Q: The target is a DUF1488 domain-containing protein from the Rhizobium/Agrobacterium group, and the binder is a nanobody.

Target sequence: MTVSFPNAARSYDETKQRIRFLGHDGMFEVKFFLNIEALGLDRPVRDLSEADYLKAFDAMRAKILKVAERLYKSRGGNAVNLESSDF

Starting nanobody: QVQLVESGGGLVQPRGSLRLSCAASGFISNIPLMSWYRQAPGKEREMVSTIWILDGDTNYSDSVKGRFTISRDNAKNTVYLHMNSLKPEDTAVYYCNAARLASSPWGQGTQVTVSS

Predicted starting complex, target first:
């Protein structure tokens, strides 16, 4: 059971305060969700934009994807949540 | 862990200048963004300036734009805030902050006082 991330697309869900990104296990799509608290942008919310969250994600992408892969291997399923405690 | 140490604060006359430093030490790899915040007595902590470490992209609050400049020295793991044309309204404790996965360390702060 392995996941790859050939598509670098990601999106910010303001309502749920998380970033969505996708991986693939062969033909199967796997959804990943990163709580924005894990980005370490501990500032008043009014000082942070969607662009800030996405830029921080992109800057730390390699490490985020490594943790996402590890969690997928241990949890399985078609949706995996990444929280601050997972880092 | 990352430790942030601010320095360079002090007492300065209006229209004067100061340079603040924020030195990062410890496990400092993968800090994508560093920022200066300030907090005046009785007010909320507010953003002053941010810098993206890899590409050097910067942002400033409207209250300091044109007077303050943030810069970085990646070889020294240090971020600077060059403050010019200082006003009494700039009096505050200035804090450095770093963005990291699962943490957002803050420095202890450095006092800037602009006399009238």
């Amino acid at each position: 059971m392995t996941v790859s991330f050939p598509n670098a697309a990601r999106s910010y869900d303001e309502t749920k305060q998380r970033i969505r990104f996708l991986g693939h296990d062969g033909m199967f799509e796997v959804k990943f969700f990163l709580n924005i608290e894990a980005l370490g942008l501990d500032r008043p919310v009014r000082d942070l934009s969607e662009a800030d969250y996405l830029k921080a994600f992109d800057a730390m992408r390699a490490k985020i994807l490594k943790v996402a892969e590890r969690l997928y291997k241990s949890r399985g399923g078609n949706a995996v949540n990444l929280e601050s405690s997972d880092f | 862990q990352v430790q942030l140490v601010e320095s360079g604060g002090g007492l300065v006359q209006p229209r004067g200048s100061l340079r603040l430093s924020c030195a990062a030490s410890g496990f400092i790899s993968n800090i994508p963004l560093m920022s200066w915040y300030r907090q005046a007595p009785g007010k909320e902590r507010e953003m002053v300036s941010t810098i993206w470490i890899l590409d050097g992209d910067t942002n400033y609050s409207d209250s300091v734009k044109g007077r303050f400049t943030i810069s970085r020295d990646n070889a020294k793991n240090t971020v600077y805030l060059h403050m010019n044309s200082l006003k009494p309204e700039d009096t505050a404790v200035y804090y450095c902050n770093a963005a990291r996965l699962a943490s957002s360390p803050w420095g202890q702060g450095t006092q800037v006082t602009v006399s009238s």

How does this design sit?

A: Binder Pro32 in CDR1 rests on target Ala59 and Met60. In CDR2, Trp52 lies against target Asp52, Lys55 and Ala56, while Asp55 and Asp57 form salt bridges to that lysine. CDR3 sets Leu101 against target Met60, Lys63, Ile64 and Phe87, and runs along target Ala38, Gly40 and Leu41.

All structures and outcomes here are computed, not measured. Numbering is sequential along each chain, with no antibody scheme. Edits are always in the binder, and the baseline is the best design so far.

Q: Take Leu33→Thr/Arg100→Lys/Leu101→Phe. Leu33 grazes target Leu41, Arg100 sits near the like-charged target Lys63, and Leu101 fills the patch around target Met60. Do you agree that this mutant is predicted to bind better?

A: No, it is predicted to bind far worse, with no reliable pose. Phenylalanine may be too bulky for that patch, but the three edits cannot be separated.

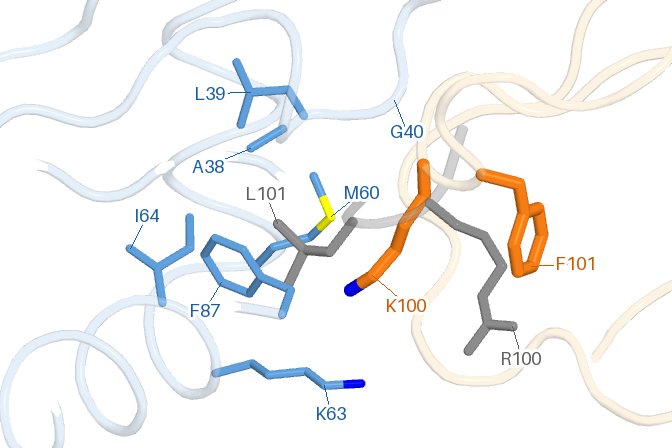
Leu101→Phe and Arg100→Lys are laid onto the earlier pose near target Met60, Lys63 and Phe87, with old side chains gray, new ones orange and target residues blue. In every panel, a dashed line is a polar contact in that particular model; the discussion ignores those that don't recur across predictions.

Q: Pro32 touches target Ala59 and Met60. Would Pro32→Ile be expected to raise or lower binding?

A: It is expected to raise it greatly, and this becomes the baseline. Ile32 packs against target Leu39, Ala56 and Met60. Binder Ser29 and Asn30 gain hydrogen bonds to target Lys63, though Leu101 leaves target Ile64. Isoleucine probably fills this hydrophobic spot better, and removing proline may let CDR1 settle.

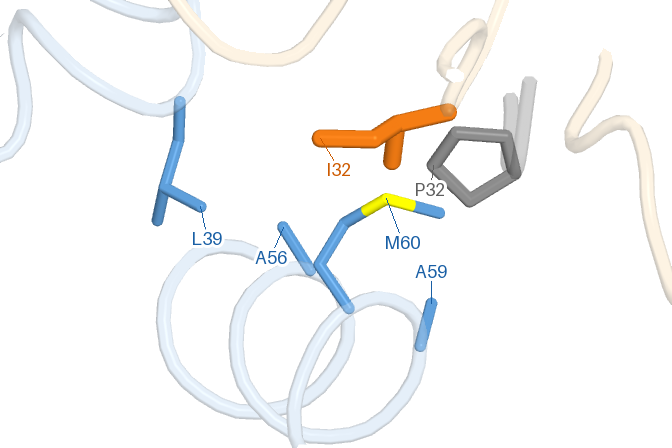
Pro32→Ile is shown with target Leu39, Ala56, Ala59 and Met60.

Q: Ile32 now meets target Leu39, Ala56 and Met60. True or false: Ile32→Met would outperform the baseline.

A: False, it is predicted to underperform. Methionine touches the same residues, but binder Leu33 loses target Leu41, and binder Asn97 loses its hydrogen bond to target Arg46. A compact, branched side chain may fit more firmly than a long, flexible one.

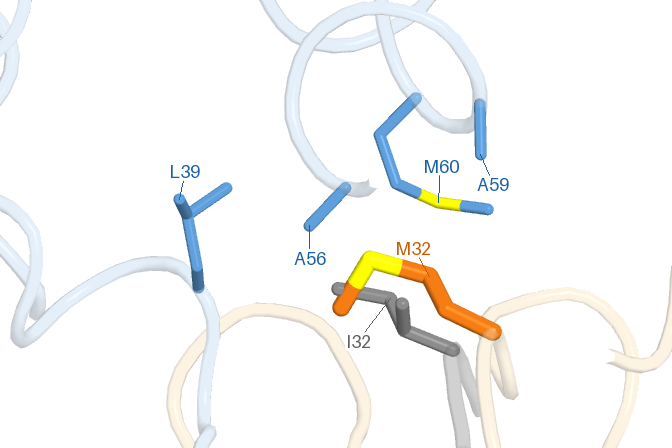
Ile32→Met is shown with target Leu39, Ala56 and Met60.

Q: Ala99 touches target Leu41, Arg100 skims target residues 38 to 40, and Leu101 contacts target Met60, Lys63 and Phe87. Is Ala99→Thr/Arg100→Tyr/Leu101→Ile tolerated without loss of predicted affinity?

A: No, predicted affinity falls sharply. Thr99 hydrogen-bonds to target Arg43 and Ile101 keeps leucine's partners, but the pose shifts. CDR1 loses target Leu39, Leu41 and a backbone bond to Lys63, which may outweigh the gains.

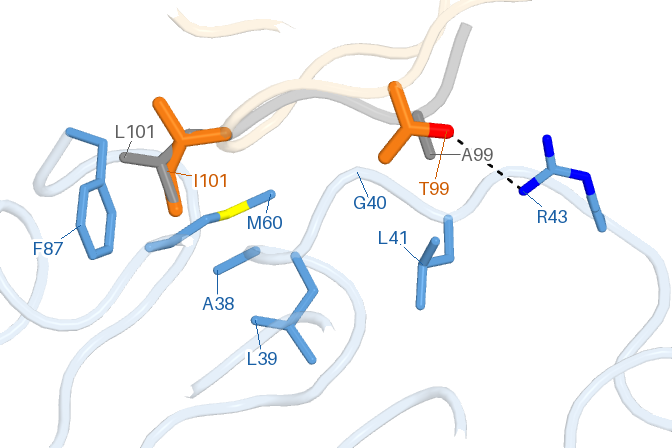
Leu101→Ile and Ala99→Thr are shown with target Leu41, Arg43, Met60 and Phe87.

Q: Ile32 lies by target Leu39, Leu54 rests on target Ala59, and Ala102 bonds backbone to backbone with target Ala38. Is Ile32→Pro/Leu54→Glu/Ala102→Gly expected to bind worse?

A: No, it is predicted to bind about the same, and the baseline stays. Pro32 returns to its original partners, CDR1 releases target Lys63, and Glu54 finds no steady contact. Gly102 keeps the backbone bond, and Leu101 regains target Ile64. Since proline fared much worse earlier, another edit may compensate, though the contacts do not show which.

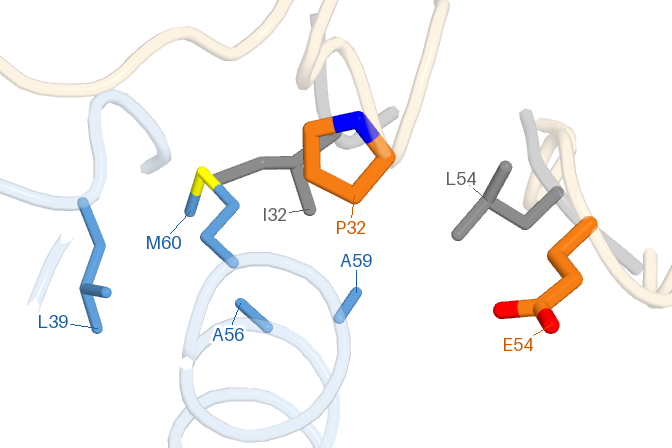
Ile32→Pro and Leu54→Glu are shown with target Leu39, Ala59 and Met60.

Q: Next is Ser29→Glu/Asp55→Gln/Ala99→Arg. Ser29's backbone bonds to target Lys63, Asp55 pairs with target Lys55, and Ala99 touches target Leu41. I claim this is predicted to bind better. Do you agree?

A: Yes, it is predicted to, and all three edits carry forward. Glu29 keeps the backbone bond, and Gln55 trades the salt bridge for packing. Arg99 lies along target Gly40, Leu41 and Leu48 and hydrogen-bonds to Gly40's backbone. Binder Tyr37 also gains a bond to target Asp47. Arginine's reach is a plausible cause, though it is not isolated here.

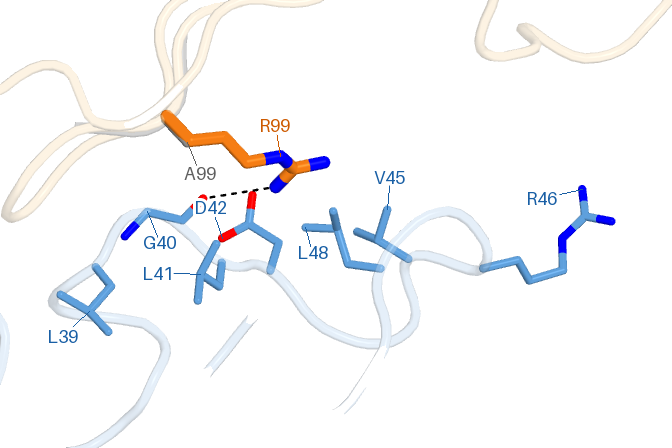
Ala99→Arg is shown with target Gly40, Leu41 and Leu48.

Q: Trp52 covers target Asp52, Lys55 and Ala56, Arg100's backbone now bonds to target Gly40, and Leu101 sits on target Met60. Which way would Trp52→Leu/Arg100→Tyr/Leu101→Ile move predicted binding?

A: Far down, most likely, and no dependable pose emerges. Leucine cannot match tryptophan's broad face, but the other two edits also appeared in an earlier poor mutant, so the cause is unclear.

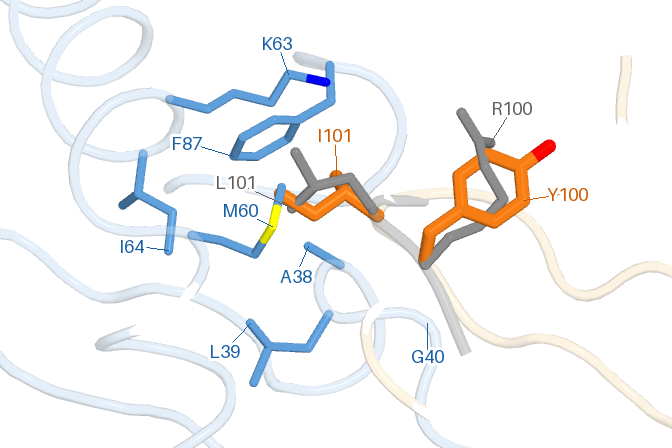
Leu101→Ile and Arg100→Tyr are shown with target Gly40, Met60 and Phe87.

Q: Glu29's backbone holds target Lys63, Asp57 pairs with target Lys55, and Leu101 contacts target Met60, Lys63 and Phe87. True or false: Glu29→His/Asp57→Glu/Leu101→Ile beats the baseline.

A: False, it is predicted to fall far short. Glu57 keeps the salt bridge and Ile101 even adds target Leu39, but His29 and binder Asn30 lose their bonds to target Lys63. The loosened CDR1 may matter, as may isoleucine's branching closer to the backbone.

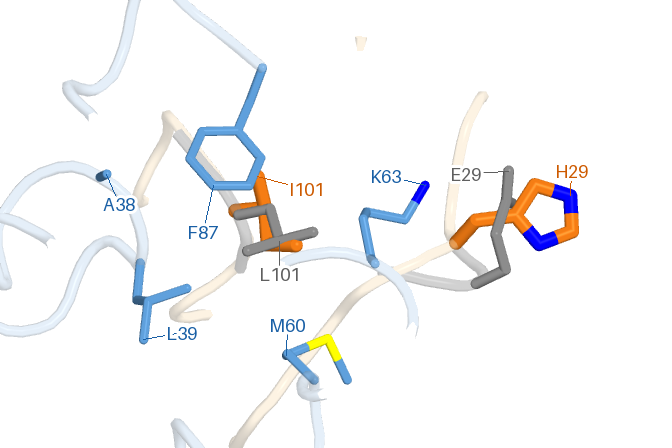
Leu101→Ile and Glu29→His are shown with target Leu39, Met60 and Lys63.

Q: Is Asp57→Ala/Leu101→Gly/Ser103→Arg tolerated? Asp57 bridges to target Lys55, Leu101 covers target Met60 and Phe87, and Ser103 brushes target Gly40.

A: No, the predicted loss of affinity is large, and the binder cannot be placed with confidence. Removing both a salt bridge and a hydrophobic anchor probably leaves too little to hold it.

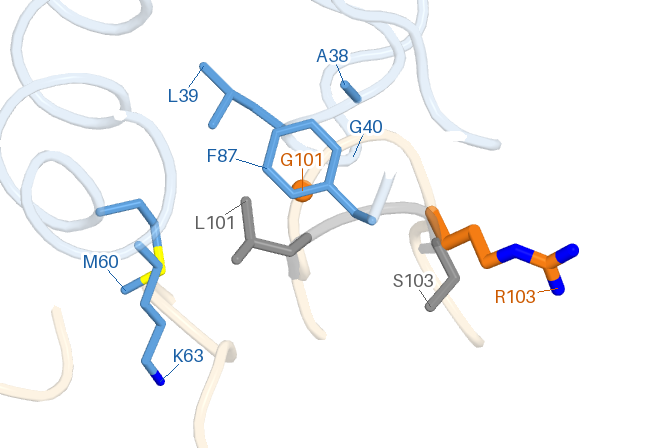
Leu101→Gly and Ser103→Arg are laid onto the earlier pose near target Gly40, Met60 and Phe87.

Q: Glu29 bonds to target Lys63, Asp57 pairs with target Lys55, and Arg99 follows the target's Gly40 loop. Is Glu29→Arg/Asp57→Asn/Arg99→Ile expected to bind worse?

A: Yes, far worse in the prediction, with no trustworthy pose. Two negative charges vanish near target lysines, a positive one arrives, and isoleucine cannot make Arg99's side-chain hydrogen bond. Any of these could contribute.

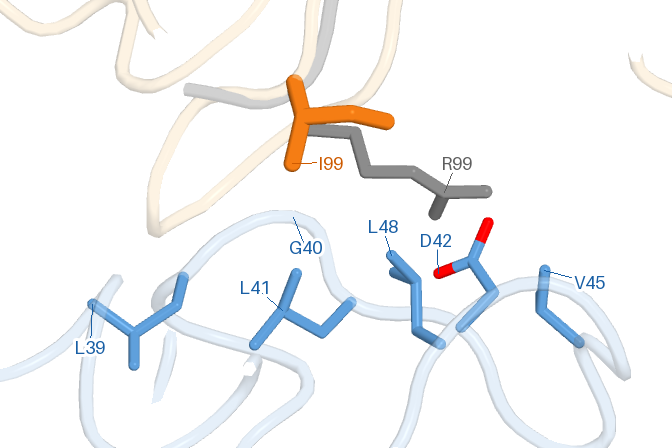
Arg99→Ile is laid onto the earlier pose near target Gly40, Leu41 and Leu48.

Q: Leu54 in CDR2 rests on target Ala59. Agree or disagree: Leu54→Ala is predicted to make a better binder.

A: Disagree; it is predicted to bind worse. Ala54 has no lasting contact, so leucine's reach to this small nonpolar surface appears useful.

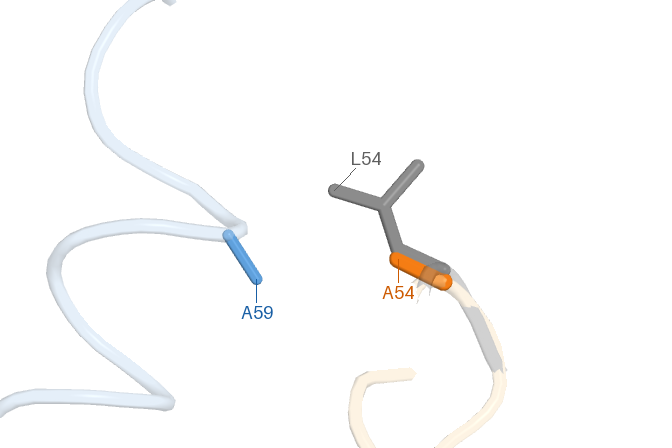
Leu54→Ala is shown with target Ala59.

Q: Ile32 and Leu101 both touch target Met60, and Ser104 lies on target Gly40. Would Ile32→Phe/Leu101→Ala/Ser104→Asn be expected to raise or lower binding?

A: It is predicted to lower it steeply, and the pose becomes uncertain. Phenylalanine may crowd one hydrophobic spot while alanine underfills the next.

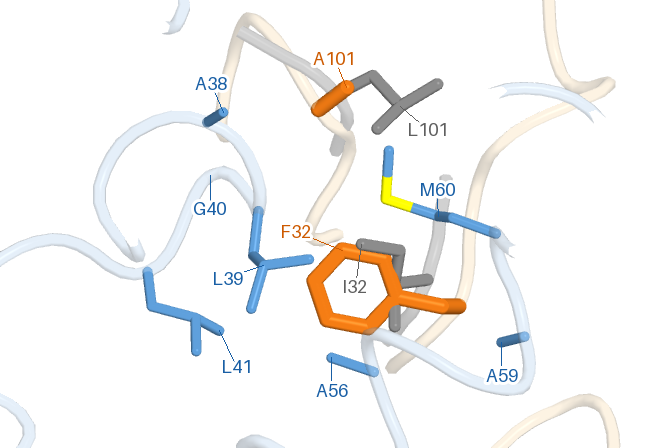
Ile32→Phe and Leu101→Ala are laid out with target Leu39, Ala56 and Met60.

Q: In CDR3, Arg100's backbone bonds to target Gly40, Ala102 bonds to target Ala38 and touches Ser84, and Ser103 grazes target Gly40. True or false: Arg100→Ala/Ala102→Gly/Ser103→Gly outperforms the baseline.

A: True, it is predicted to do better, and it becomes the baseline. Gly102 keeps the Ala38 bond and adds a backbone hydrogen bond to target Ser84. Ala100 loses the Gly40 bond and, like Gly103, makes only slight contact. Smaller residues may let the loop lie closer, but no single edit can take the credit.

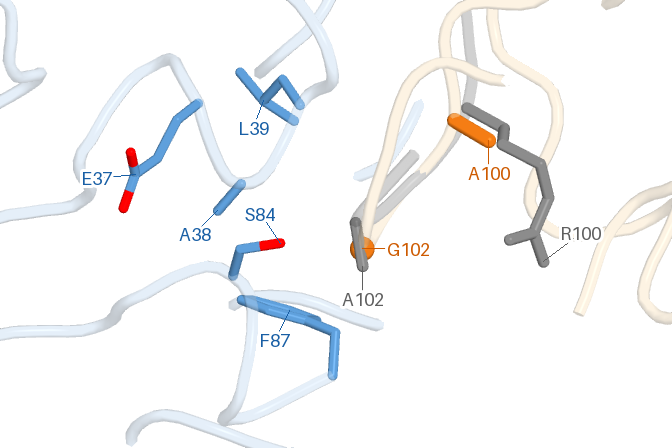
Ala102→Gly and Arg100→Ala are shown with target Ala38, Leu39 and Ser84.

Q: Gly102's backbone bonds to target Ala38 and Ser84. Is Gly102→Leu tolerated without loss of predicted affinity?

A: No, predicted affinity drops. Leu102 keeps the Ala38 bond and packs against target Ser84 and Phe87, but loses the Ser84 hydrogen bond. A close backbone approach seems worth more here than extra packing.

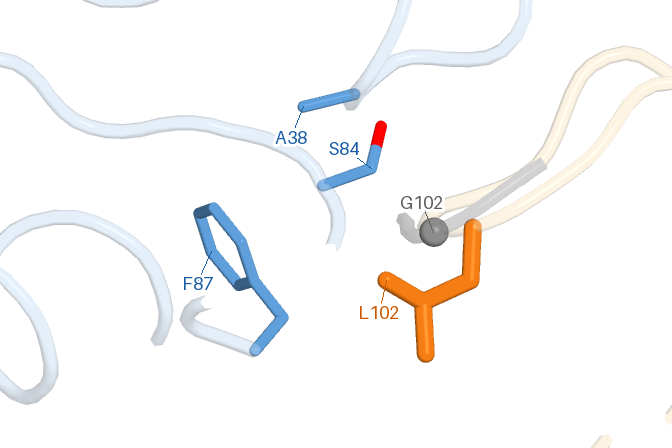
Gly102→Leu is shown with target Ala38, Ser84 and Phe87.

Q: Trp52 lies on target Asp52, Lys55 and Ala56, Leu101 on target Met60, and Gly103 just reaches target Gly40 and Ser84. Is Trp52→Asp/Leu101→Tyr/Gly103→Ser predicted to bind worse?

A: Yes, it is expected to bind much worse, with no credible pose. Aspartate gives up the aromatic surface and may repel target Asp52, while tyrosine may overfill leucine's place.

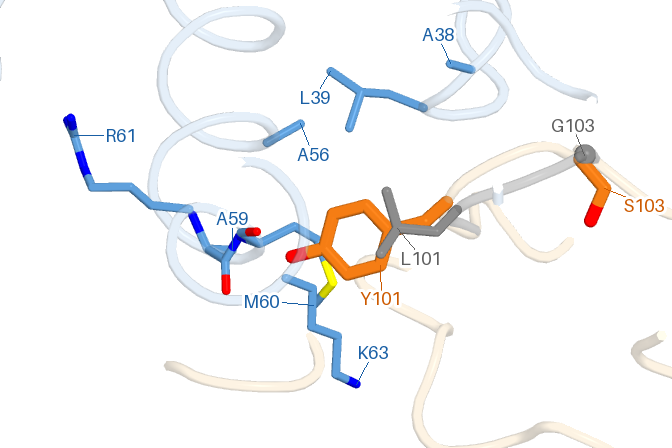
Leu101→Tyr and Gly103→Ser are laid onto the earlier pose near target Ala38, Met60 and Lys63.

Q: Glu29's backbone bonds to target Lys63, Ile32 meets target Leu39, Ala56 and Met60, and Gln55 leans on target Lys55. The claim is that Glu29→Ser/Ile32→Leu/Gln55→Asp is expected to bind better. Do you agree?

A: No, the prediction is weaker binding. Ser29 adds a bond to Lys63, Leu32 keeps the same partners, and Asp55 restores the salt bridge. However, binder Trp52 slips from target Asp52 and Lys55 toward Leu48, which may cost more than the polar contacts return.

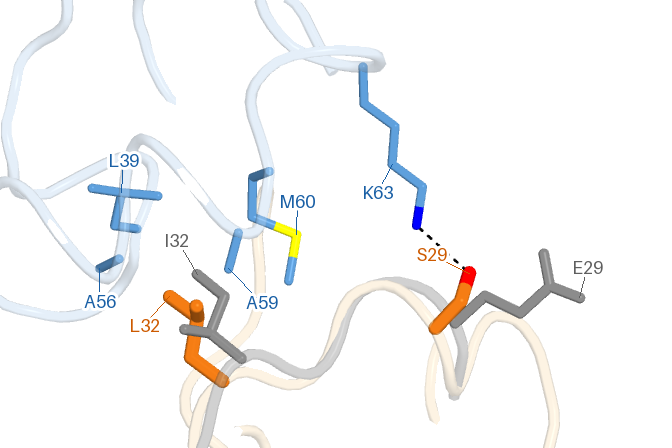
Ile32→Leu and Glu29→Ser are shown with target Leu39, Met60 and Lys63.

Q: Ile32 and Leu101 flank target Met60, and Arg99 holds the target's Gly40 loop. Would Ile32→Asn/Arg99→Ala/Leu101→Asp be expected to raise or lower binding?

A: It is predicted to lower it severely, and no convincing pose remains. Polar groups probably pay to shed water against this hydrophobic surface, and alanine lacks arginine's reach.

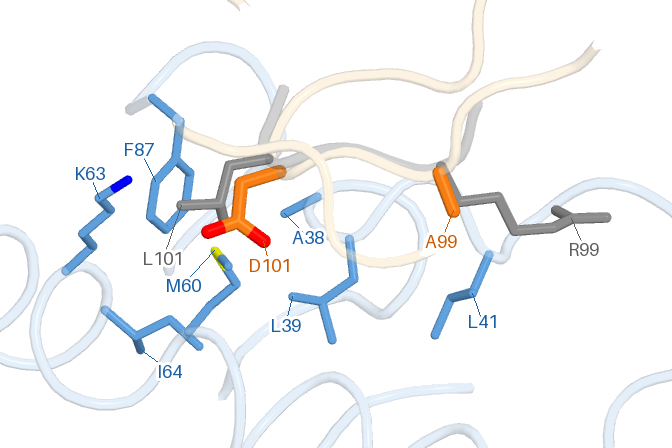
Arg99→Ala and Leu101→Asp are laid onto the earlier pose near target Leu41, Met60 and Phe87.

Q: Arg99 bonds to target Gly40's backbone and packs against Gly40, Leu41 and Leu48. True or false: Arg99→Val outperforms the baseline.

A: False, it is predicted to underperform. Valine still touches Gly40 and Leu41 but loses Leu48 and the hydrogen bond, suggesting that arginine's length and polar tip are useful.

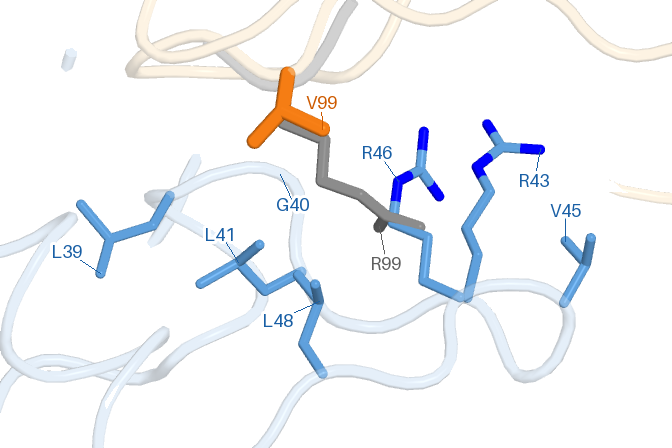
Arg99→Val is shown with target Gly40, Leu41 and Leu48.

Q: Which design comes out best overall?

A: The one carrying Ser29→Glu/Pro32→Ile/Asp55→Gln/Ala99→Arg/Arg100→Ala/Ala102→Gly/Ser103→Gly. It is predicted to bind far better than the start, with a confidently modelled interface.

Final sequence: QVQLVESGGGLVQPRGSLRLSCAASGFIENIILMSWYRQAPGKEREMVSTIWILQGDTNYSDSVKGRFTISRDNAKNTVYLHMNSLKPEDTAVYYCNARALGGSPWGQGTQVTVSS

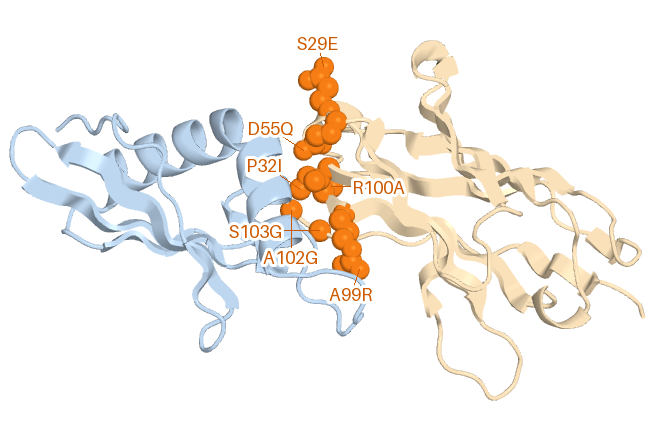
The whole final complex has the target in pale blue, the binder in pale orange and side chains that differ from the start as orange spheres.

Q: What does this target want from a binder?

A: The predictions favor branched hydrophobic side chains around target Met60: isoleucine at binder position 32 and leucine at 101. Every mutant replacing Leu101 fares far worse, though always with other edits alongside.

In CDR2, they favor Trp52 and Leu54 against the target helix, with Asp57 paired to target Lys55. CDR1 holds target Lys63 through Glu29's backbone and Asn30. CDR3 does best with long Arg99 along the target's Gly40 loop and small residues around Leu101, especially Gly102, whose backbone meets target Ala38 and Ser84.

They argue against methionine at 32, alanine at 54, valine at 99 and bulk at 102. Less certainly, they also disfavor losing Trp52 or Asp57's charge, and placing aromatic or polar side chains at 32 or 101.